# Designing a minibinder for a phosphate ABC transporter substrate-binding protein

The starting design is a 68-residue helical minibinder that has no reliably placed position on its target. That target is a phosphate ABC transporter substrate-binding protein from a BD1-7 clade bacterium, possibly just one domain of it.

Target sequence: MKLSISKHWLLGLAMGMLTLPAYADIAVIKNPANTSQLNEKQVRSAYLGKLKSFNDGEEIRAYDLPSTSKDWNVFVDRVLRKTPSTLNAYWARMLFSSKGKPPRTMDTEEQILHEVANRKNAIGYVNSSMVDESVTVLFIIKD

Starting binder: SSESREEFLKKMEEVFKEMFGDDYKEVFEEFAEAYKKKKYGRAKLAMAYLAKHGNPEAAELLMEAMKQ

All structures and outcomes here are computed predictions, judged at the interface, and none is measured. Every swap is made in the binder, on the best design so far.

## Glu30 to Gln, Tyr49 to Val, Lys52 to Arg

What comes of removing a charge from helix 2 while changing a ring and a basic residue in helix 3?

Result: The design ranks worse and is dropped. Neither version docks convincingly, so contacts cannot say why.

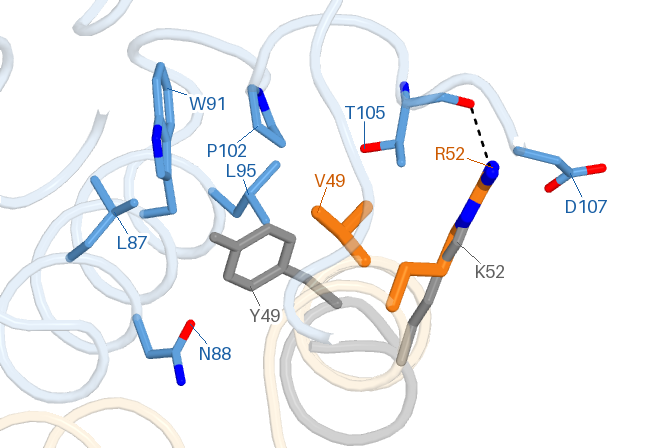
Tyr49 to Val and Lys52 to Arg near target Asn88, Trp91 and Leu95, with old side chains gray, new ones orange and target residues blue. In every panel, a dashed line is a polar contact in that particular model; the discussion ignores those that don't recur across predictions.

## Phe16 to Met, Phe31 to Tyr, Arg42 to Tyr

How does the binder respond to redistributing aromatic rings across helices 1, 2 and 3?

Result: It is inferior by the score, and the starting design stays. Its placement remains too uncertain to explain the decline.

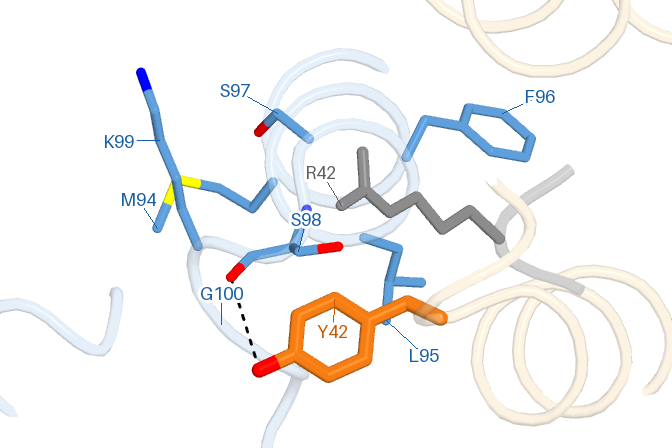
Arg42 to Tyr near target Phe96, Ser97 and Ser98.

## Ala46 to Gly

What happens when helix 3 loses one methyl group?

Result: The modelled interaction gets far stronger, and this becomes the best design so far. The binder now has a defined pose, with Gly46 grazing target Ala92, Leu95 and Phe96. Losing the methyl may ease the approach to that hydrophobic patch in this particular sequence, though such light contacts cannot establish the cause.

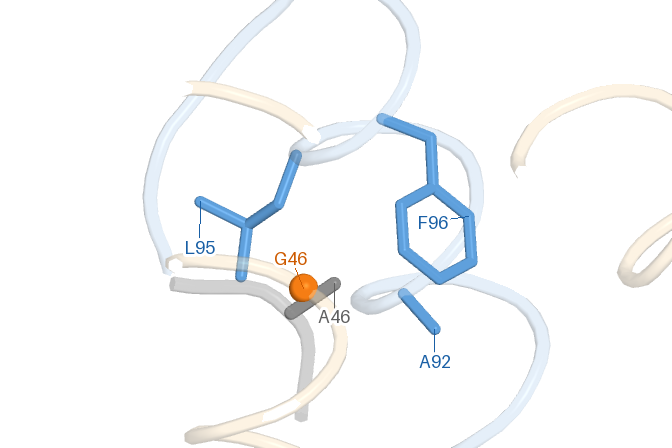
Ala46 to Gly beside target Ala92, Leu95 and Phe96.

## Glu26 to Lys, Val27 to Met, Ala43 to Leu, His53 to Tyr

What does a charge reversal in helix 2 do alongside three larger side chains?

Result: Computed binding goes down, so the swaps are discarded. Met27 adds contact with target Ala92, Leu43 packs against Phe96, and Tyr53 hydrogen-bonds to Thr105. However, Glu26's salt bridge to target Arg93 disappears, and binder Glu30 shifts from Phe96 to Ser97. Facing arginine with lysine plausibly contributes, but is not tested alone.

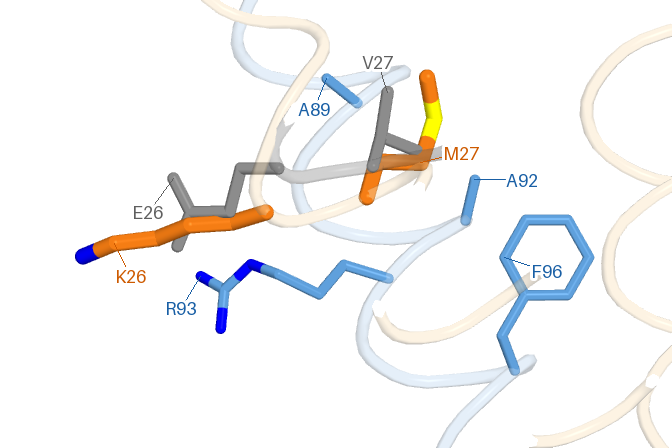
Val27 to Met and Glu26 to Lys beside target Ala92, Arg93 and Phe96.

## Ala43 to Leu, Tyr49 to Phe, His53 to Arg, Asn55 to Tyr

How does reworking helix 3 and the following loop turn out?

Result: The design ranks better, and all four swaps carry forward. Leu43 rests against target Phe96, which alanine only brushed. Phe49 gives up tyrosine's hydrogen bond to target Asn88 but keeps its packing on Asn88, Trp91, Leu95 and Pro102, a largely nonpolar surface suited to a plain ring.

Arg53 replaces a backbone hydrogen bond to Asn88 with packing and another hydrogen bond there, and reaches target Ser67. Tyr55 just touches Asn88. No single swap can be credited.

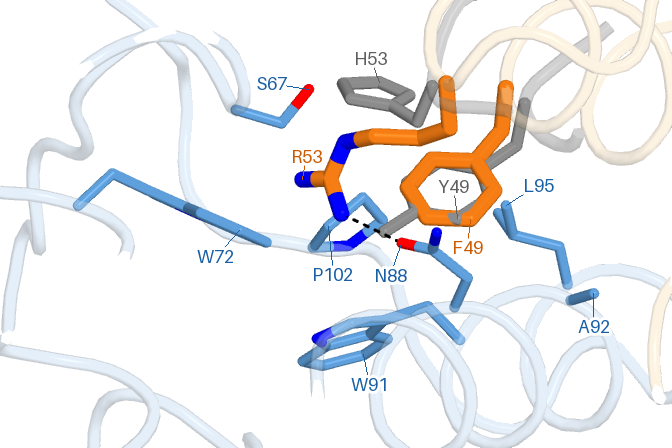
Tyr49 to Phe and His53 to Arg among target Ser67, Asn88, Trp91, Leu95 and Pro102.

## Phe31 to Met

What if a flexible chain replaces this ring in helix 2?

Result: Computed binding holds about level, and the swap is not kept. Both side chains pack on target Phe96, suggesting that nonpolar contact suffices without a ring.

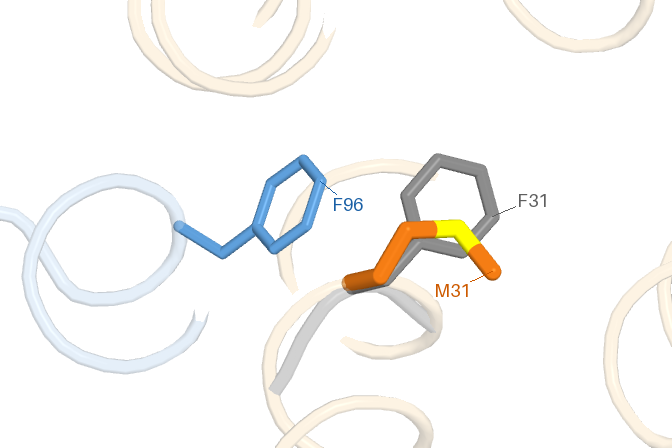
Phe31 to Met beside target Phe96.

## Leu62 to Ile

Does moving a side-chain branch in helix 4 matter?

Result: The ranking is essentially unchanged, so Leu62 stays. Neither residue touches the target consistently here. Binder Tyr55 gains a hydrogen bond to target Asn88, without evident benefit.

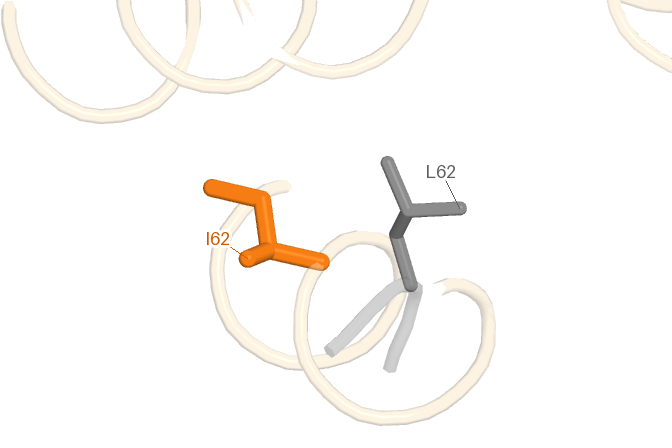
Leu62 to Ile, with no target residue close enough to be drawn.

## Glu26 to Gln, Glu30 to Arg, Phe31 to Asp, Gly46 to Arg

What follows from rearranging charges on helices 2 and 3?

Result: The modelled interaction gets much weaker, and the design is set aside. It no longer docks reliably. Glu30 had lain against target Arg93, which could repel an arginine. Asp31 and Arg46 bring charge to positions that faced target Phe96, and Arg46 adds considerable bulk. Any of these might be responsible.

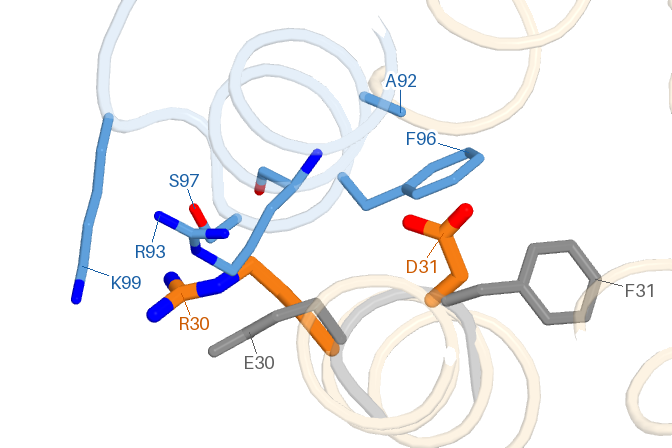
Glu30 to Arg and Phe31 to Asp, laid onto the earlier pose near target Arg93, Phe96 and Ser97.

## Glu30 to Pro, Arg42 to Lys, Leu43 to Tyr

How does a proline in helix 2 fare together with two swaps in helix 3?

Result: This design is inferior by the score and goes no further. Pro30 trades contact with target Arg93 and Ser97 for Phe96, and may strain its helix. Lys42 lacks arginine's hydrogen bond to target Ser98 and its packing on Ser97, while Tyr43 only skims Phe96. These losses may add up.

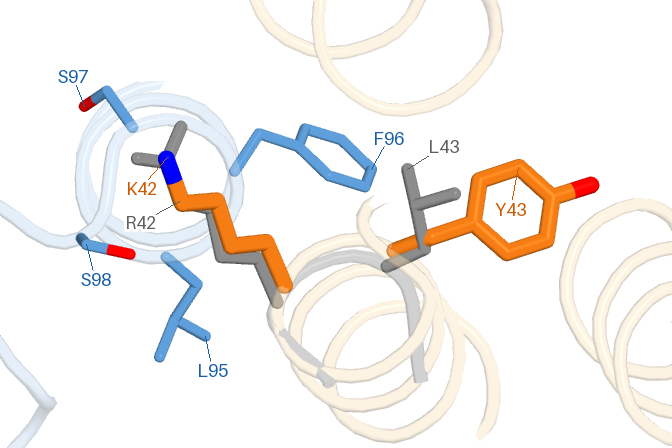
Arg42 to Lys and Leu43 to Tyr near target Phe96, Ser97 and Ser98.

## Phe20 to Ala, Glu26 to Lys, Leu43 to Lys, Leu50 to Arg

What happens when helix 1 loses a ring and three positions become positively charged?

Result: Computed binding goes down sharply, and nothing is kept. The binder loses its defined placement. Phe20 had covered target Asn88 and Ala89, both leucines had packed on Phe96, and Leu50 had also met Ala92. Stripping away this nonpolar surface is a likely cause.

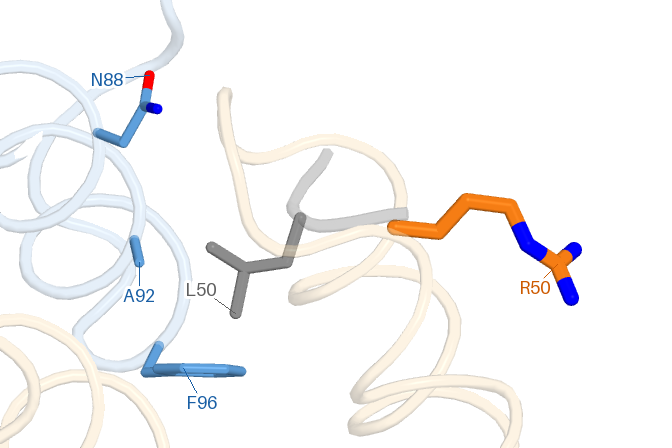
Leu50 to Arg, laid onto the earlier pose near target Asn88, Ala92 and Phe96.

## Gly46 to Ala

What does restoring the original methyl group to helix 3 do?

Result: The design ranks about the same, and Gly46 remains. Alanine packs on target Leu95 and Phe96, which glycine only grazed, while binder Arg42 and Leu50 lose touch with Phe96. Glycine's earlier advantage therefore seems to depend on the surrounding sequence.

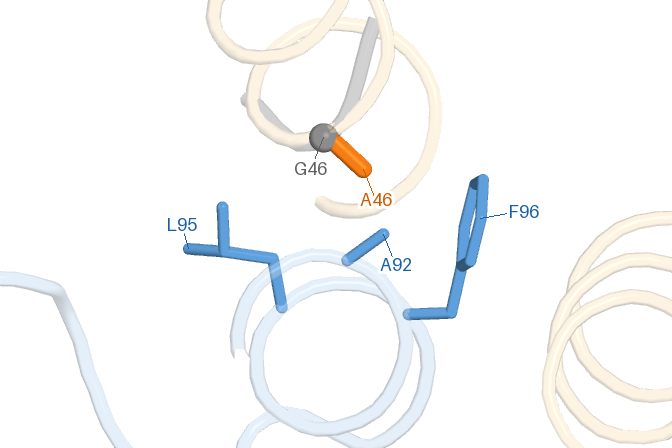
Gly46 to Ala beside target Ala92, Leu95 and Phe96.

## Ser4 to Thr

Does an extra methyl near the start of helix 1 register?

Result: The modelled interaction hardly changes, and Ser4 stays. Neither side chain makes lasting contact with the target.

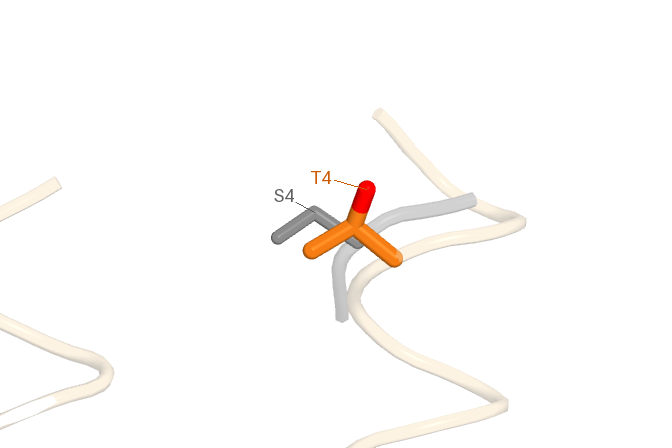
Ser4 to Thr, with no target residue within drawing range.

## Phe31 to Met, Met47 to Ala, Met63 to Phe

What comes of redistributing nonpolar bulk among helices 2, 3 and 4?

Result: The design is superior by the score and becomes the best design so far. Met31 still packs on target Phe96, Ala47 touches it less than methionine did, and Phe63 makes no regular target contact.

Elsewhere, binder Met19 gains a backbone hydrogen bond to target Ser85, Glu30 reaches Phe96 and Phe49 reaches Ala92. Leu50 loses Ala92, and Arg53 loses Ser67. Since Met31 alone was neutral, the other swaps or the combination may reseat the helices.

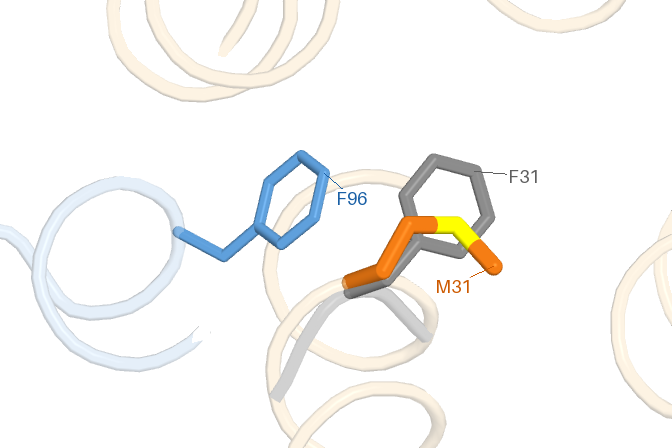
Phe31 to Met next to target Phe96.

## Val15 to Ile, Val27 to Ala, Lys39 to His, Leu45 to Lys

How does trimming a contact in helix 2 play out alongside three peripheral swaps?

Result: Computed binding stays roughly the same, so none is adopted. Ala27 keeps target Arg93 but loses Ala89, Ala92 and Phe96. New contacts, from binder Phe20 to Ala92 and Asp23 to Thr86, may compensate. Positions 15 and 39 stay off the interface, and position 45 only brushes target Leu95.

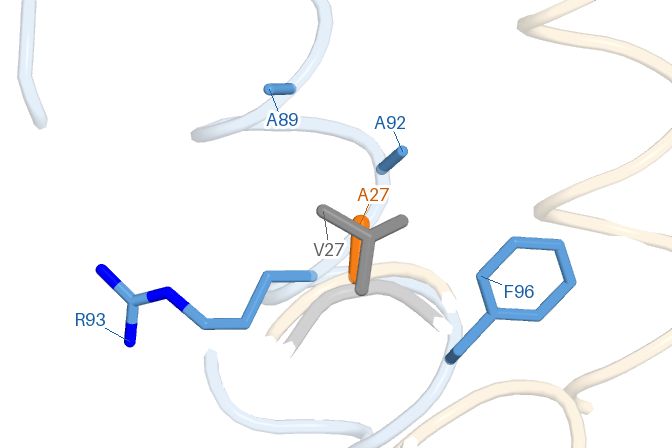
Val27 to Ala near target Ala89, Ala92, Arg93 and Phe96.

## Ala34 to Arg, Phe49 to Tyr, Tyr55 to Leu

What if helix 2 gains an arginine while a hydroxyl moves from the loop to helix 3?

Result: The design ranks far worse and is dropped. Arg34 hydrogen-bonds to the backbone of target Phe96 and Ser97, which alanine could not do. Tyr49 bonds to Asn88 but loses Ala92, and Leu55 gives up tyrosine's bond and packing at Asn88. Binder Asp23 also loses its bond to target Thr86. The contacts do not fully explain so large a fall.

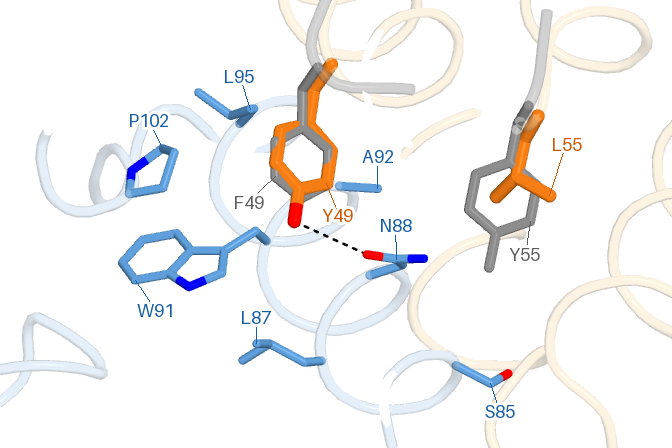
Phe49 to Tyr and Tyr55 to Leu near target Asn88, Trp91, Ala92 and Leu95.

## Asp23 to Glu, Ala47 to Asn, Leu50 to Gln

What do a longer acid in helix 2 and two amides in helix 3 bring?

Result: The modelled interaction gets far weaker, with no dependable pose, and the swaps are discarded. Asp23 had hydrogen-bonded to target Thr86, Ala47 had grazed Phe96, and Leu50 had packed on it. Polar amides probably suit that ring poorly, though the longer acid may also contribute.

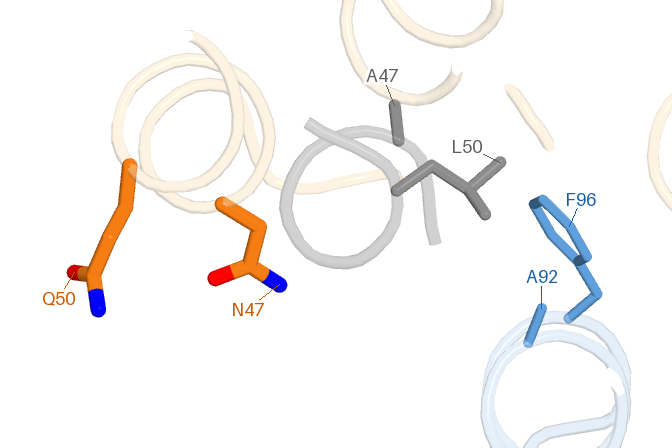
Leu50 to Gln and Ala47 to Asn, laid onto the earlier pose near target Ala92 and Phe96.

## What this target wants from a binder

The best design overall carries Met31, Leu43, Gly46, Ala47, Phe49, Arg53, Tyr55 and Phe63. It ranks far better than the start and has a confidently predicted interface.

Final binder: SSESREEFLKKMEEVFKEMFGDDYKEVFEEMAEAYKKKKYGRLKLGAAFLAKRGYPEAAELLFEAMKQ

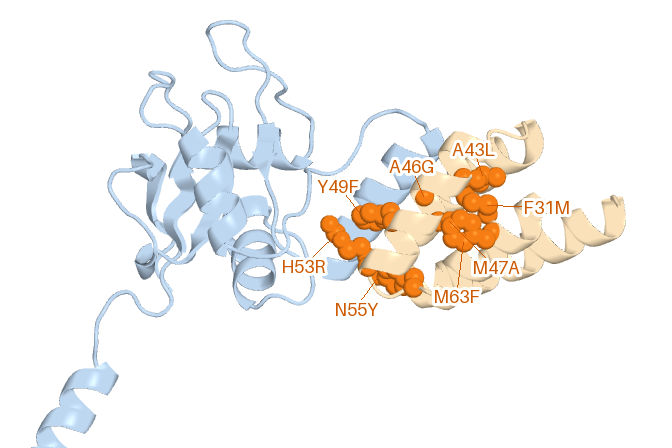
The final complex, with the target pale blue, the binder pale orange and side chains that differ from the start as orange spheres.

The predictions favor nonpolar packing around target Phe96, supplied by binder Phe16, Val27, Met31, Leu43, Leu50 and Leu62. Position 31 accepts Phe or Met, and position 46 accepts Gly or Ala in the improved setting. Binder Phe49 covers target Trp91, Ala92, Leu95 and Pro102, while Phe20 covers Asn88 and Ala89.

Around this center, the models favor polar partners. Binder Glu26 pairs with target Arg93, Asp23 with Thr86, Arg42 with Ser98, and Arg53 and Tyr55 with Asn88.

They disfavor charged or amide replacements for the nonpolar residues facing Phe96, positive charge opposite Arg93, and proline at binder position 30. These warnings come from combined swaps, so each individual cost is uncertain.